# A minibinder on the helical surface of a short-chain alcohol dehydrogenase

The surface covered by this binder belongs to a short-chain alcohol dehydrogenase from Pseudomonadota. Along a helical stretch, the small target residues P55, A56, S59, G60 and A62 lead to the broad indole ring of W63, with acidic D66 in the loop beyond.

Target sequence: MKVLVIGASRGIGLEFARQYLAEGAQVIATARDDEGLQRLKGLGAKALRLDVAQPASISGLAWLLDGEEIDIALYVAGVFPHGDALAPPTREAFDHAMHTNVLGAMQAIPQVAPLVEAVRGGGGRFAFISSAMAKIDGVDSSRGWVYRASKAALNMVVASAQHDYPKAILVALSPGWVQTDMGGPGAPLTTAQSVTAMRATLAGLKPEHKGAFLDHDGRRFGAW

Starting binder, 93 residues: ELEEKLKKVIKEKGGTIDNERQKDFAIELLKILESDDIEKGMDDLYDKYMSGFPSLKVAFKSYGVVIKDAESEEEKIEIAANLFLFVKKKLKN

This is the structural model for those sequences.
Amino acid sequence: MKVLVIGASRGIGLEFARQYLAEGAQVIATARDDEGLQRLKGLGAKALRLDVAQPASISGLAWLLDGEEIDIALYVAGVFPHGDALAPPTREAFDHAMHTNVLGAMQAIPQVAPLVEAVRGGGGRFAFISSAMAKIDGVDSSRGWVYRASKAALNMVVASAQHDYPKAILVALSPGWVQTDMGGPGAPLTTAQSVTAMRATLAGLKPEHKGAFLDHDGRRFGAW
Amino acid sequence: ELEEKLKKVIKEKGGTIDNERQKDFAIELLKILESDDIEKGMDDLYDKYMSGFPSLKVAFKSYGVVIKDAESEEEKIEIAANLFLFVKKKLKN
Repeated sequence: MKVLVIGASRGIGLEFARQYLAEGAQVIATARDDEGLQRLKGLGAKALRLDVAQPASISGLAWLLDGEEIDIALYVAGVFPHGDALAPPTREAFDHAMHTNVLGAMQAIPQVAPLVEAVRGGGGRFAFISSAMAKIDGVDSSRGWVYRASKAALNMVVASAQHDYPKAILVALSPGWVQTDMGGPGAPLTTAQSVTAMRATLAGLKPEHKGAFLDHDGRRFGAW
Repeated sequence: ELEEKLKKVIKEKGGTIDNERQKDFAIELLKILESDDIEKGMDDLYDKYMSGFPSLKVAFKSYGVVIKDAESEEEKIEIAANLFLFVKKKLKN
């Protein structure tokens, strides 16, 4: 089994790489800096330098992955600009979040999704780490509203792009509330617990899940 | 000068320009980086060199968008190097 992890220098991405390697998968994983690359190499992954915020960097994926069949691809990269509806974000904070959380995924899809579709036996899976904060139904706060908007946009990207890659299963996947820099030490899930659950969810995907928005435990989010 | 910058970036990525067809492709790609109509230039480049590979037509259009959007010459050169390396093995003579 071959796994691609885009955004694997720390947190959820690094844990995906660790757990898939522990199961004997071949892991190709990206980091933007030397420390991240060394961490990935130390785990036994094929480490690739990539900055998802830089279109020129992403344009190298097709070359670096040429000839690969990717059973599972993961877009994990994301940023969380602070703020709420009491004051607008700066253009810079908005653009950075949209570029990292949305545009980077849009640029990765045409380079990676064909390799996911090429997997024998009816194609592979391409998951995009989203958030329960993307959900419109039940929203009770504007805290992180740039992030919320960006993850809702990512869900639309996944749902719509699925139609151009019908042999693959593309999903938006919420990790739950996780003990990371973003989620804080009081979050109910460890990174390991979240990734274990998400890997099980990815293994169990069926054609009915194409384009879906799922929680870490496989539960389908409602209408919005 | 752009040609030498492209060769340097290709070498840094572990590649080389190995034959005349590869060199011609690289030179034409560099002209496209400076052109007024990058989308047409990329379509023409695909038609000339890659028409035997229909799946690459969409890729060439995608690279054209990324080149047009690039903020610097250095970014355009990196994108060009990535495209060259992606299709290098198909540039034979």

All structures and binding outcomes here are computed, not measured.

At the start, binder Y63 and N82 hydrogen-bond to target S59, and N82 also bonds to the backbone of target A56. Binder K13, L85 and F86 gather around target W63. Binder E75, E78 and I79 meet target A56, and binder V66 rests on target P55.

Each mutant is made from the baseline, the best design so far, and compared with it. Residues below belong to the binder unless marked as the target's.

## Around target S59 and W63

Problem: Does the mutant with F53→Y and L85→I bind more tightly than the baseline?

Solution: No, it is predicted to bind far less tightly. Loop residue F53 has no stable contact, while L85 on helix 5 lies against target W63. The mutant cannot be placed reliably. Isoleucine branches nearer the backbone and may fit the indole poorly, but either edit could be responsible.

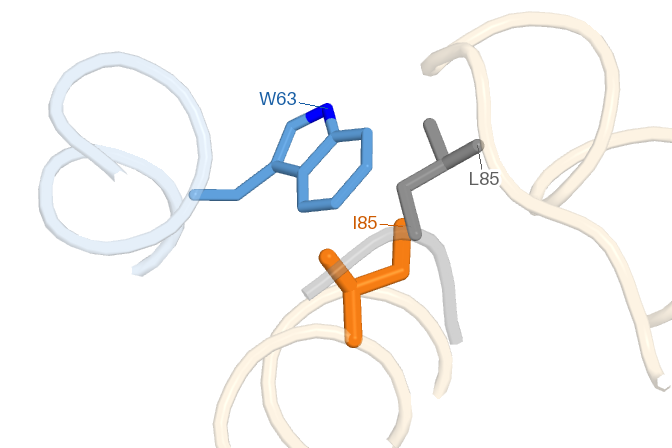
L85→I beside target W63, with the old side chain gray, the new one orange and the target blue. Only one of the repeated predictions is pictured each time, with dashes for its possible hydrogen bonds; the text goes by what most predictions agree on, which may be fewer bonds.

Problem: How does Y63→V affect the thermodynamic favorability of binding?

Solution: Computed favorability drops sharply. Y63, on helix 4, presses against target S59 and hydrogen-bonds to its backbone. With valine, no convincing complex emerges, probably because this short side chain supplies neither the ring's reach nor the hydroxyl.

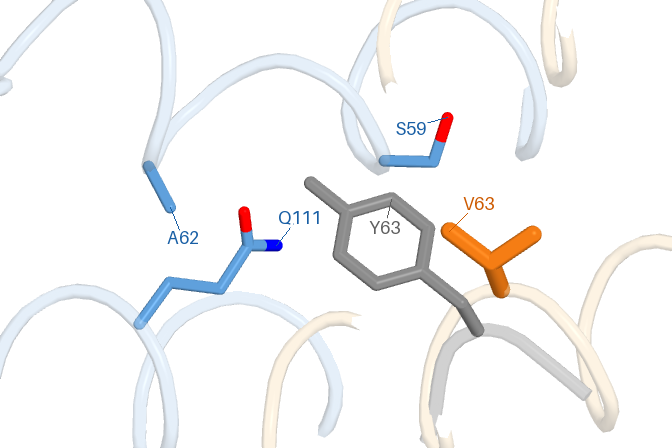
Y63→V with target S59, A62 and Q111.

Problem: Would M42→I with A59→T be a gain or a loss for binding?

Solution: A predicted gain, and both edits enter the baseline. Neither position, on helices 3 and 4 respectively, holds a steady target contact before or after. Elsewhere, E75 eases away from target A56. The contacts do not explain the improvement.

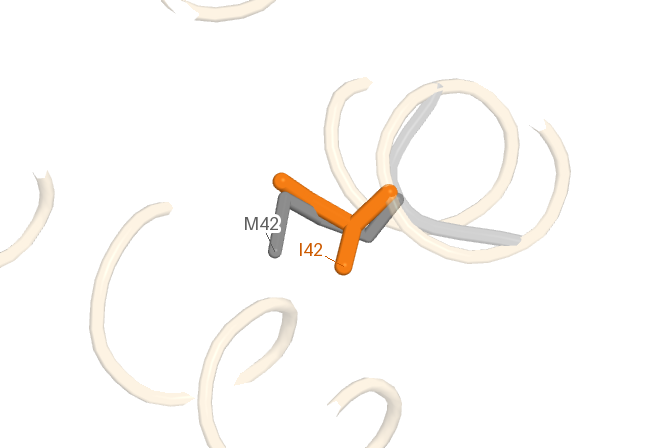
M42→I, with no target residue near enough to draw.

Problem: Do Y63→Q and I79→A make the binder hold its target more tightly?

Solution: No, modelled binding is far weaker, with no dependable pose. Y63 bonds to target S59, and I79 on helix 5 covers target A56 and S59. Shrinking both plausibly leaves this shallow patch uncovered, though their effects cannot be separated.

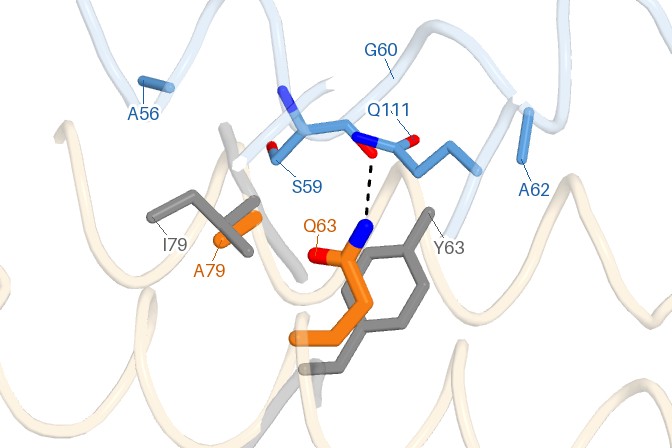
Y63→Q and I79→A with target A56, S59, G60, A62 and Q111.

## The flanks at target P55 and D66

Problem: What happens to the favorability of binding with V66→G and E75→K?

Solution: It falls steeply in the prediction. V66 on helix 4 grazes target P55, and E75 on helix 5 grazes target Q54 and A56. The mutant's placement is uncertain. Such light contacts explain little, but glycine may destabilize its helix, and the charge reversal may also matter.

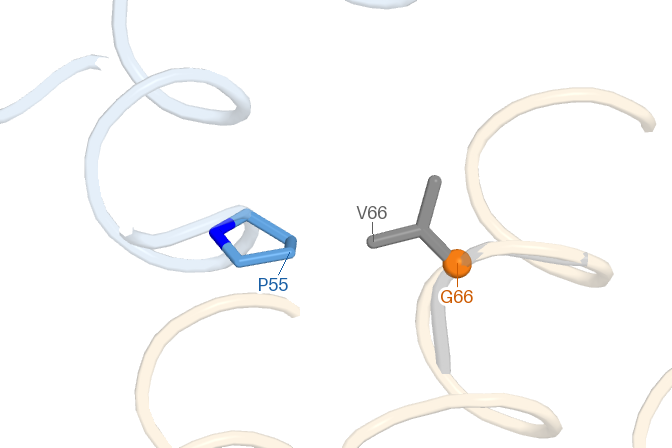
V66→G near target P55, with the mutant laid onto the earlier design's pose.

Problem: Does binding gain or lose from L6→F and K90→R?

Solution: It is predicted to gain, and both edits are carried forward. Position 6 on helix 1 has no lasting contact in either form. On helix 5, K90 has none either, but R90 forms a salt bridge with target D66. Arginine's long reach and forked tip suit a carboxylate, although a contribution from F6 cannot be excluded.

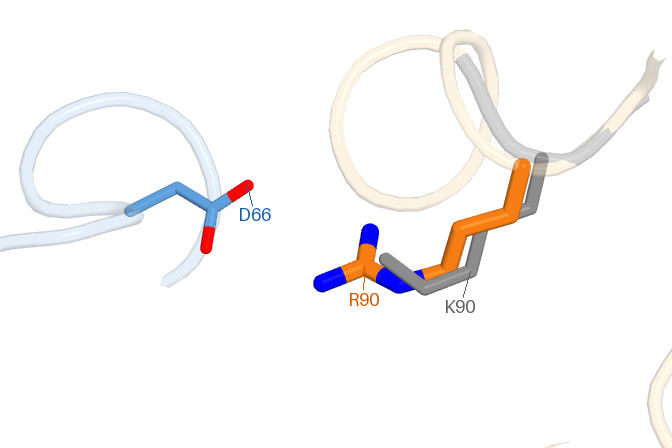
K90→R with target D66.

## Across the central patch

Problem: Is binding tighter with S62→L and L85→D?

Solution: No, it is expected to be far looser. In the baseline, S62 on helix 4 skims target P110 and L85 meets target W63. The mutant finds no trustworthy pose. Leucine may crowd the first site, or aspartate may put a poorly solvated charge against the indole.

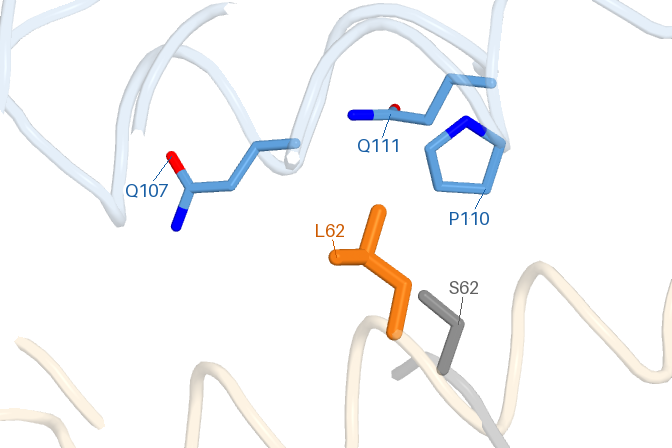
S62→L with target Q107, P110 and Q111.

Problem: How does binding favorability respond to L85→Y and F86→M?

Solution: The computed favorability goes far down, and the binder's position becomes unclear. Both original residues lean on target W63, with F86 also spanning target A62 and D66. Adding a ring at one position and removing its neighbor's may spoil the fit.

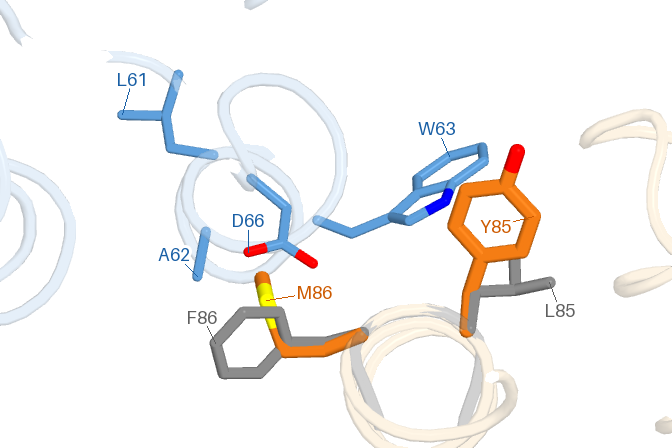
L85→Y and F86→M near target L61, A62, W63 and D66, with the mutant laid onto the earlier design's pose.

Problem: Are Y63→F and E78→D together a gain or a loss?

Solution: A predicted loss. F63 still sits against target S59 but lacks the hydroxyl for the backbone hydrogen bond. D78, on helix 5, keeps the contact with target A56. I79 leaves target S59, while S62 and V66 settle onto target P110 and P55. The missing bond is a plausible cause, though it is not isolated.

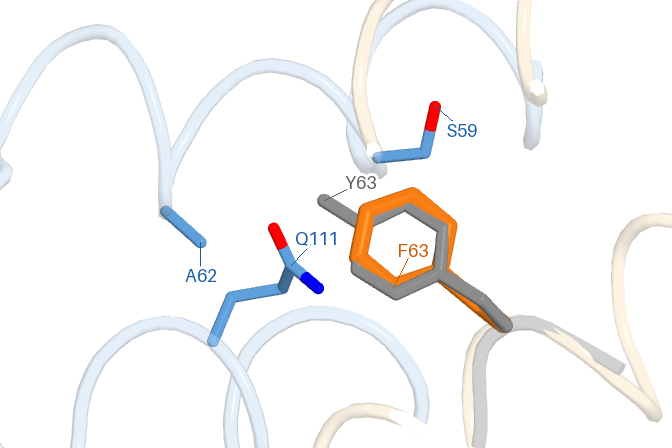
Y63→F with target S59, A62 and Q111.

Problem: Does the mutant with K13→Q and Y63→N grip more tightly than the baseline?

Solution: No, its modelled grip is far weaker. On helix 1, Q13 retains lysine's contact with target W63, but N63 loses the hydrogen bond and only brushes target S59, presumably being too short. V66 contacts target P55 and K89 gains a salt bridge to target D66, without making up the difference. Either edit may contribute.

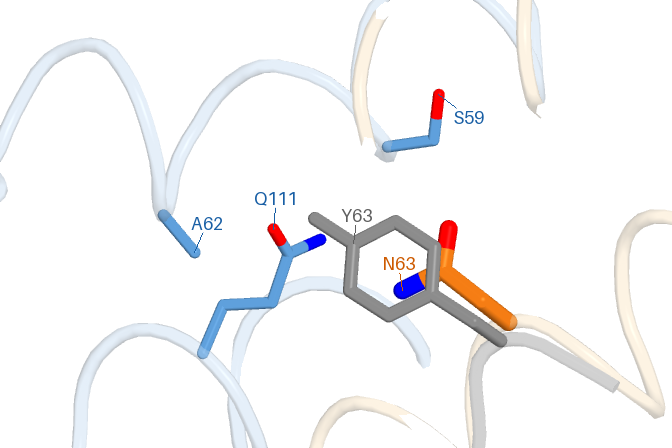
Y63→N with target S59, A62 and Q111.

Problem: How do S62→A and L85→M affect the favorability of binding?

Solution: It is predicted to be about unchanged, so the baseline stays. A62 rests on target P110, which serine only skims, and M85 takes over leucine's contact with target W63. Flexible, nonpolar methionine seems an adequate substitute.

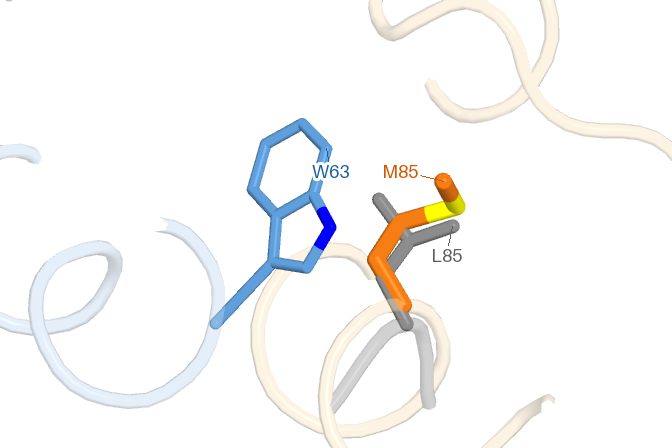
L85→M with target W63.

Problem: Would K13→L with E78→N help or hurt binding?

Solution: The pair brings a large predicted loss. L13 still touches target W63, while N78 keeps only a trace of glutamate's contact with target A56. That small shift hardly explains the outcome, although both edits also remove a charge.

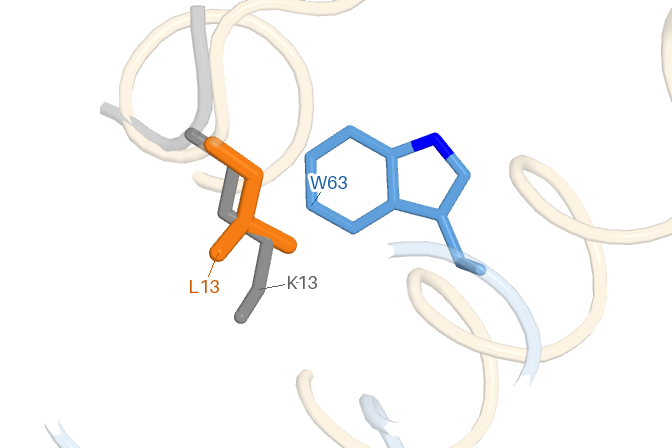
K13→L with target W63.

## Helix 4 and the surface near target Y165

Problem: Does the V58→K mutant bind more tightly than the baseline?

Solution: Yes, far more tightly by prediction, and it becomes the baseline. V58 makes no sustained contact, whereas K58 hydrogen-bonds to the backbone of target D164 and lies along target Y165. Lysine's long chain and terminal amine appear to suit this loop. T59 and S62 now press on target P110, and T59 also bonds to its backbone, widening the interface.

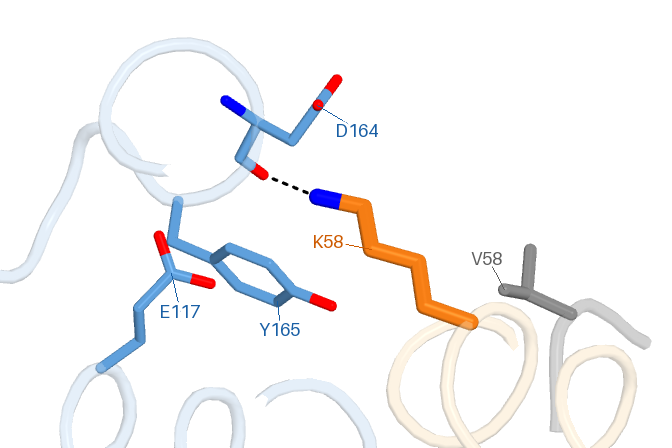
V58→K with target E117, D164 and Y165.

Problem: What do K58→F and V66→I do to binding favorability?

Solution: It goes down in the model. F58 loses lysine's contacts with target D164 and Y165, and I66 loses valine's faint touch on target P55. T59 and S62 also release target P110. Phenylalanine cannot donate a side-chain hydrogen bond, which may account for some of the decline.

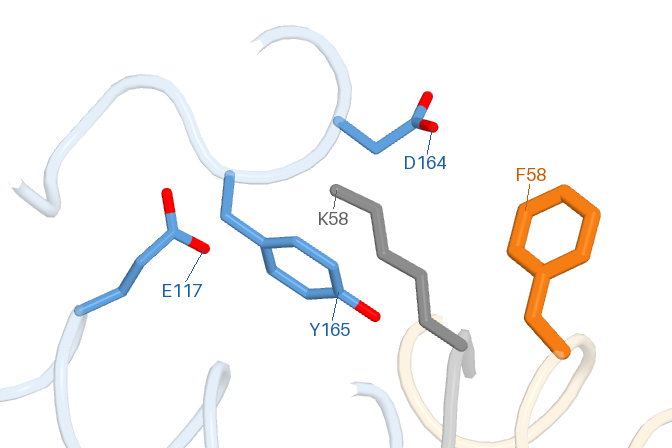
K58→F with target E117, D164 and Y165.

Problem: Is K58→E a gain or a loss for binding?

Solution: A large computed loss. The contacts with target D164 and Y165 vanish, as do those of T59 and S62 with target P110. Glutamate lacks lysine's donor group and is probably repelled by target E117 and D164.

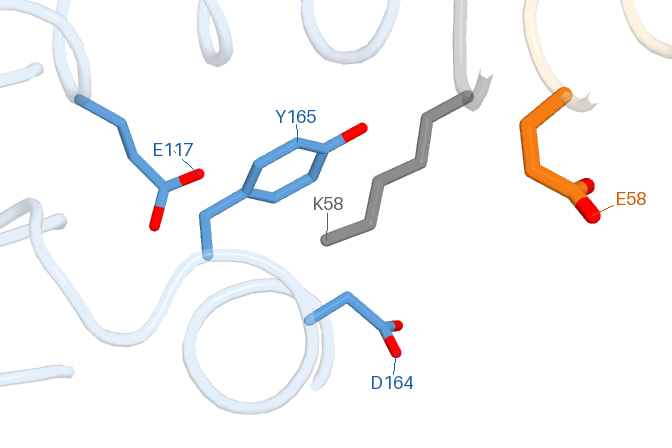
K58→E with target E117, D164 and Y165.

## The whole interface

The best design carries L6→F, M42→I, V58→K, A59→T and K90→R. It is predicted to bind far better than the start, with a confidently modelled interface.

Final sequence: ELEEKFKKVIKEKGGTIDNERQKDFAIELLKILESDDIEKGIDDLYDKYMSGFPSLKKTFKSYGVVIKDAESEEEKIEIAANLFLFVKKRLKN

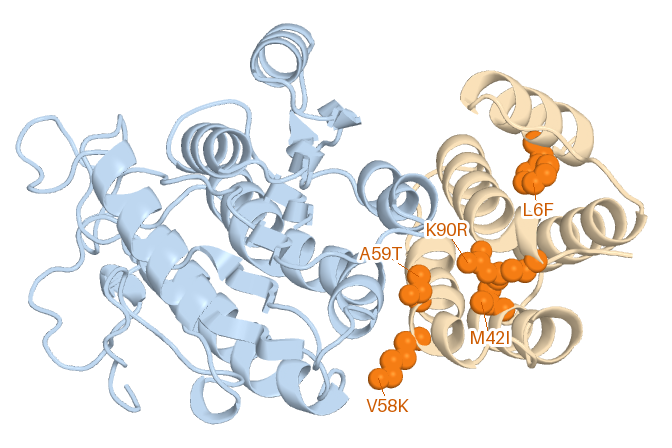
The final complex, with the target pale blue, the binder pale orange and side chains that differ from the start as orange spheres.

At the center, the predictions favor tyrosine at binder position 63, which in the final complex hydrogen-bonds to target Q111 and the backbone of target S59. Every mutant replacing it fares worse. N82, never edited, adds hydrogen bonds, while E78 and I79 cover target A56.

Around target W63, they favor keeping K13 and aromatic F86, with leucine or methionine at 85, though this evidence comes from paired edits. At the edges, they favor long, positive side chains: lysine at 58 for target D164 and Y165, supported by T59 on target P110, and probably arginine at 90 for target D66.

They most clearly disfavor a short side chain at 63 and an acid at 58. Less certainly, they argue against glycine at 66, bulk at 62, and an acidic, aromatic or beta-branched residue at 85.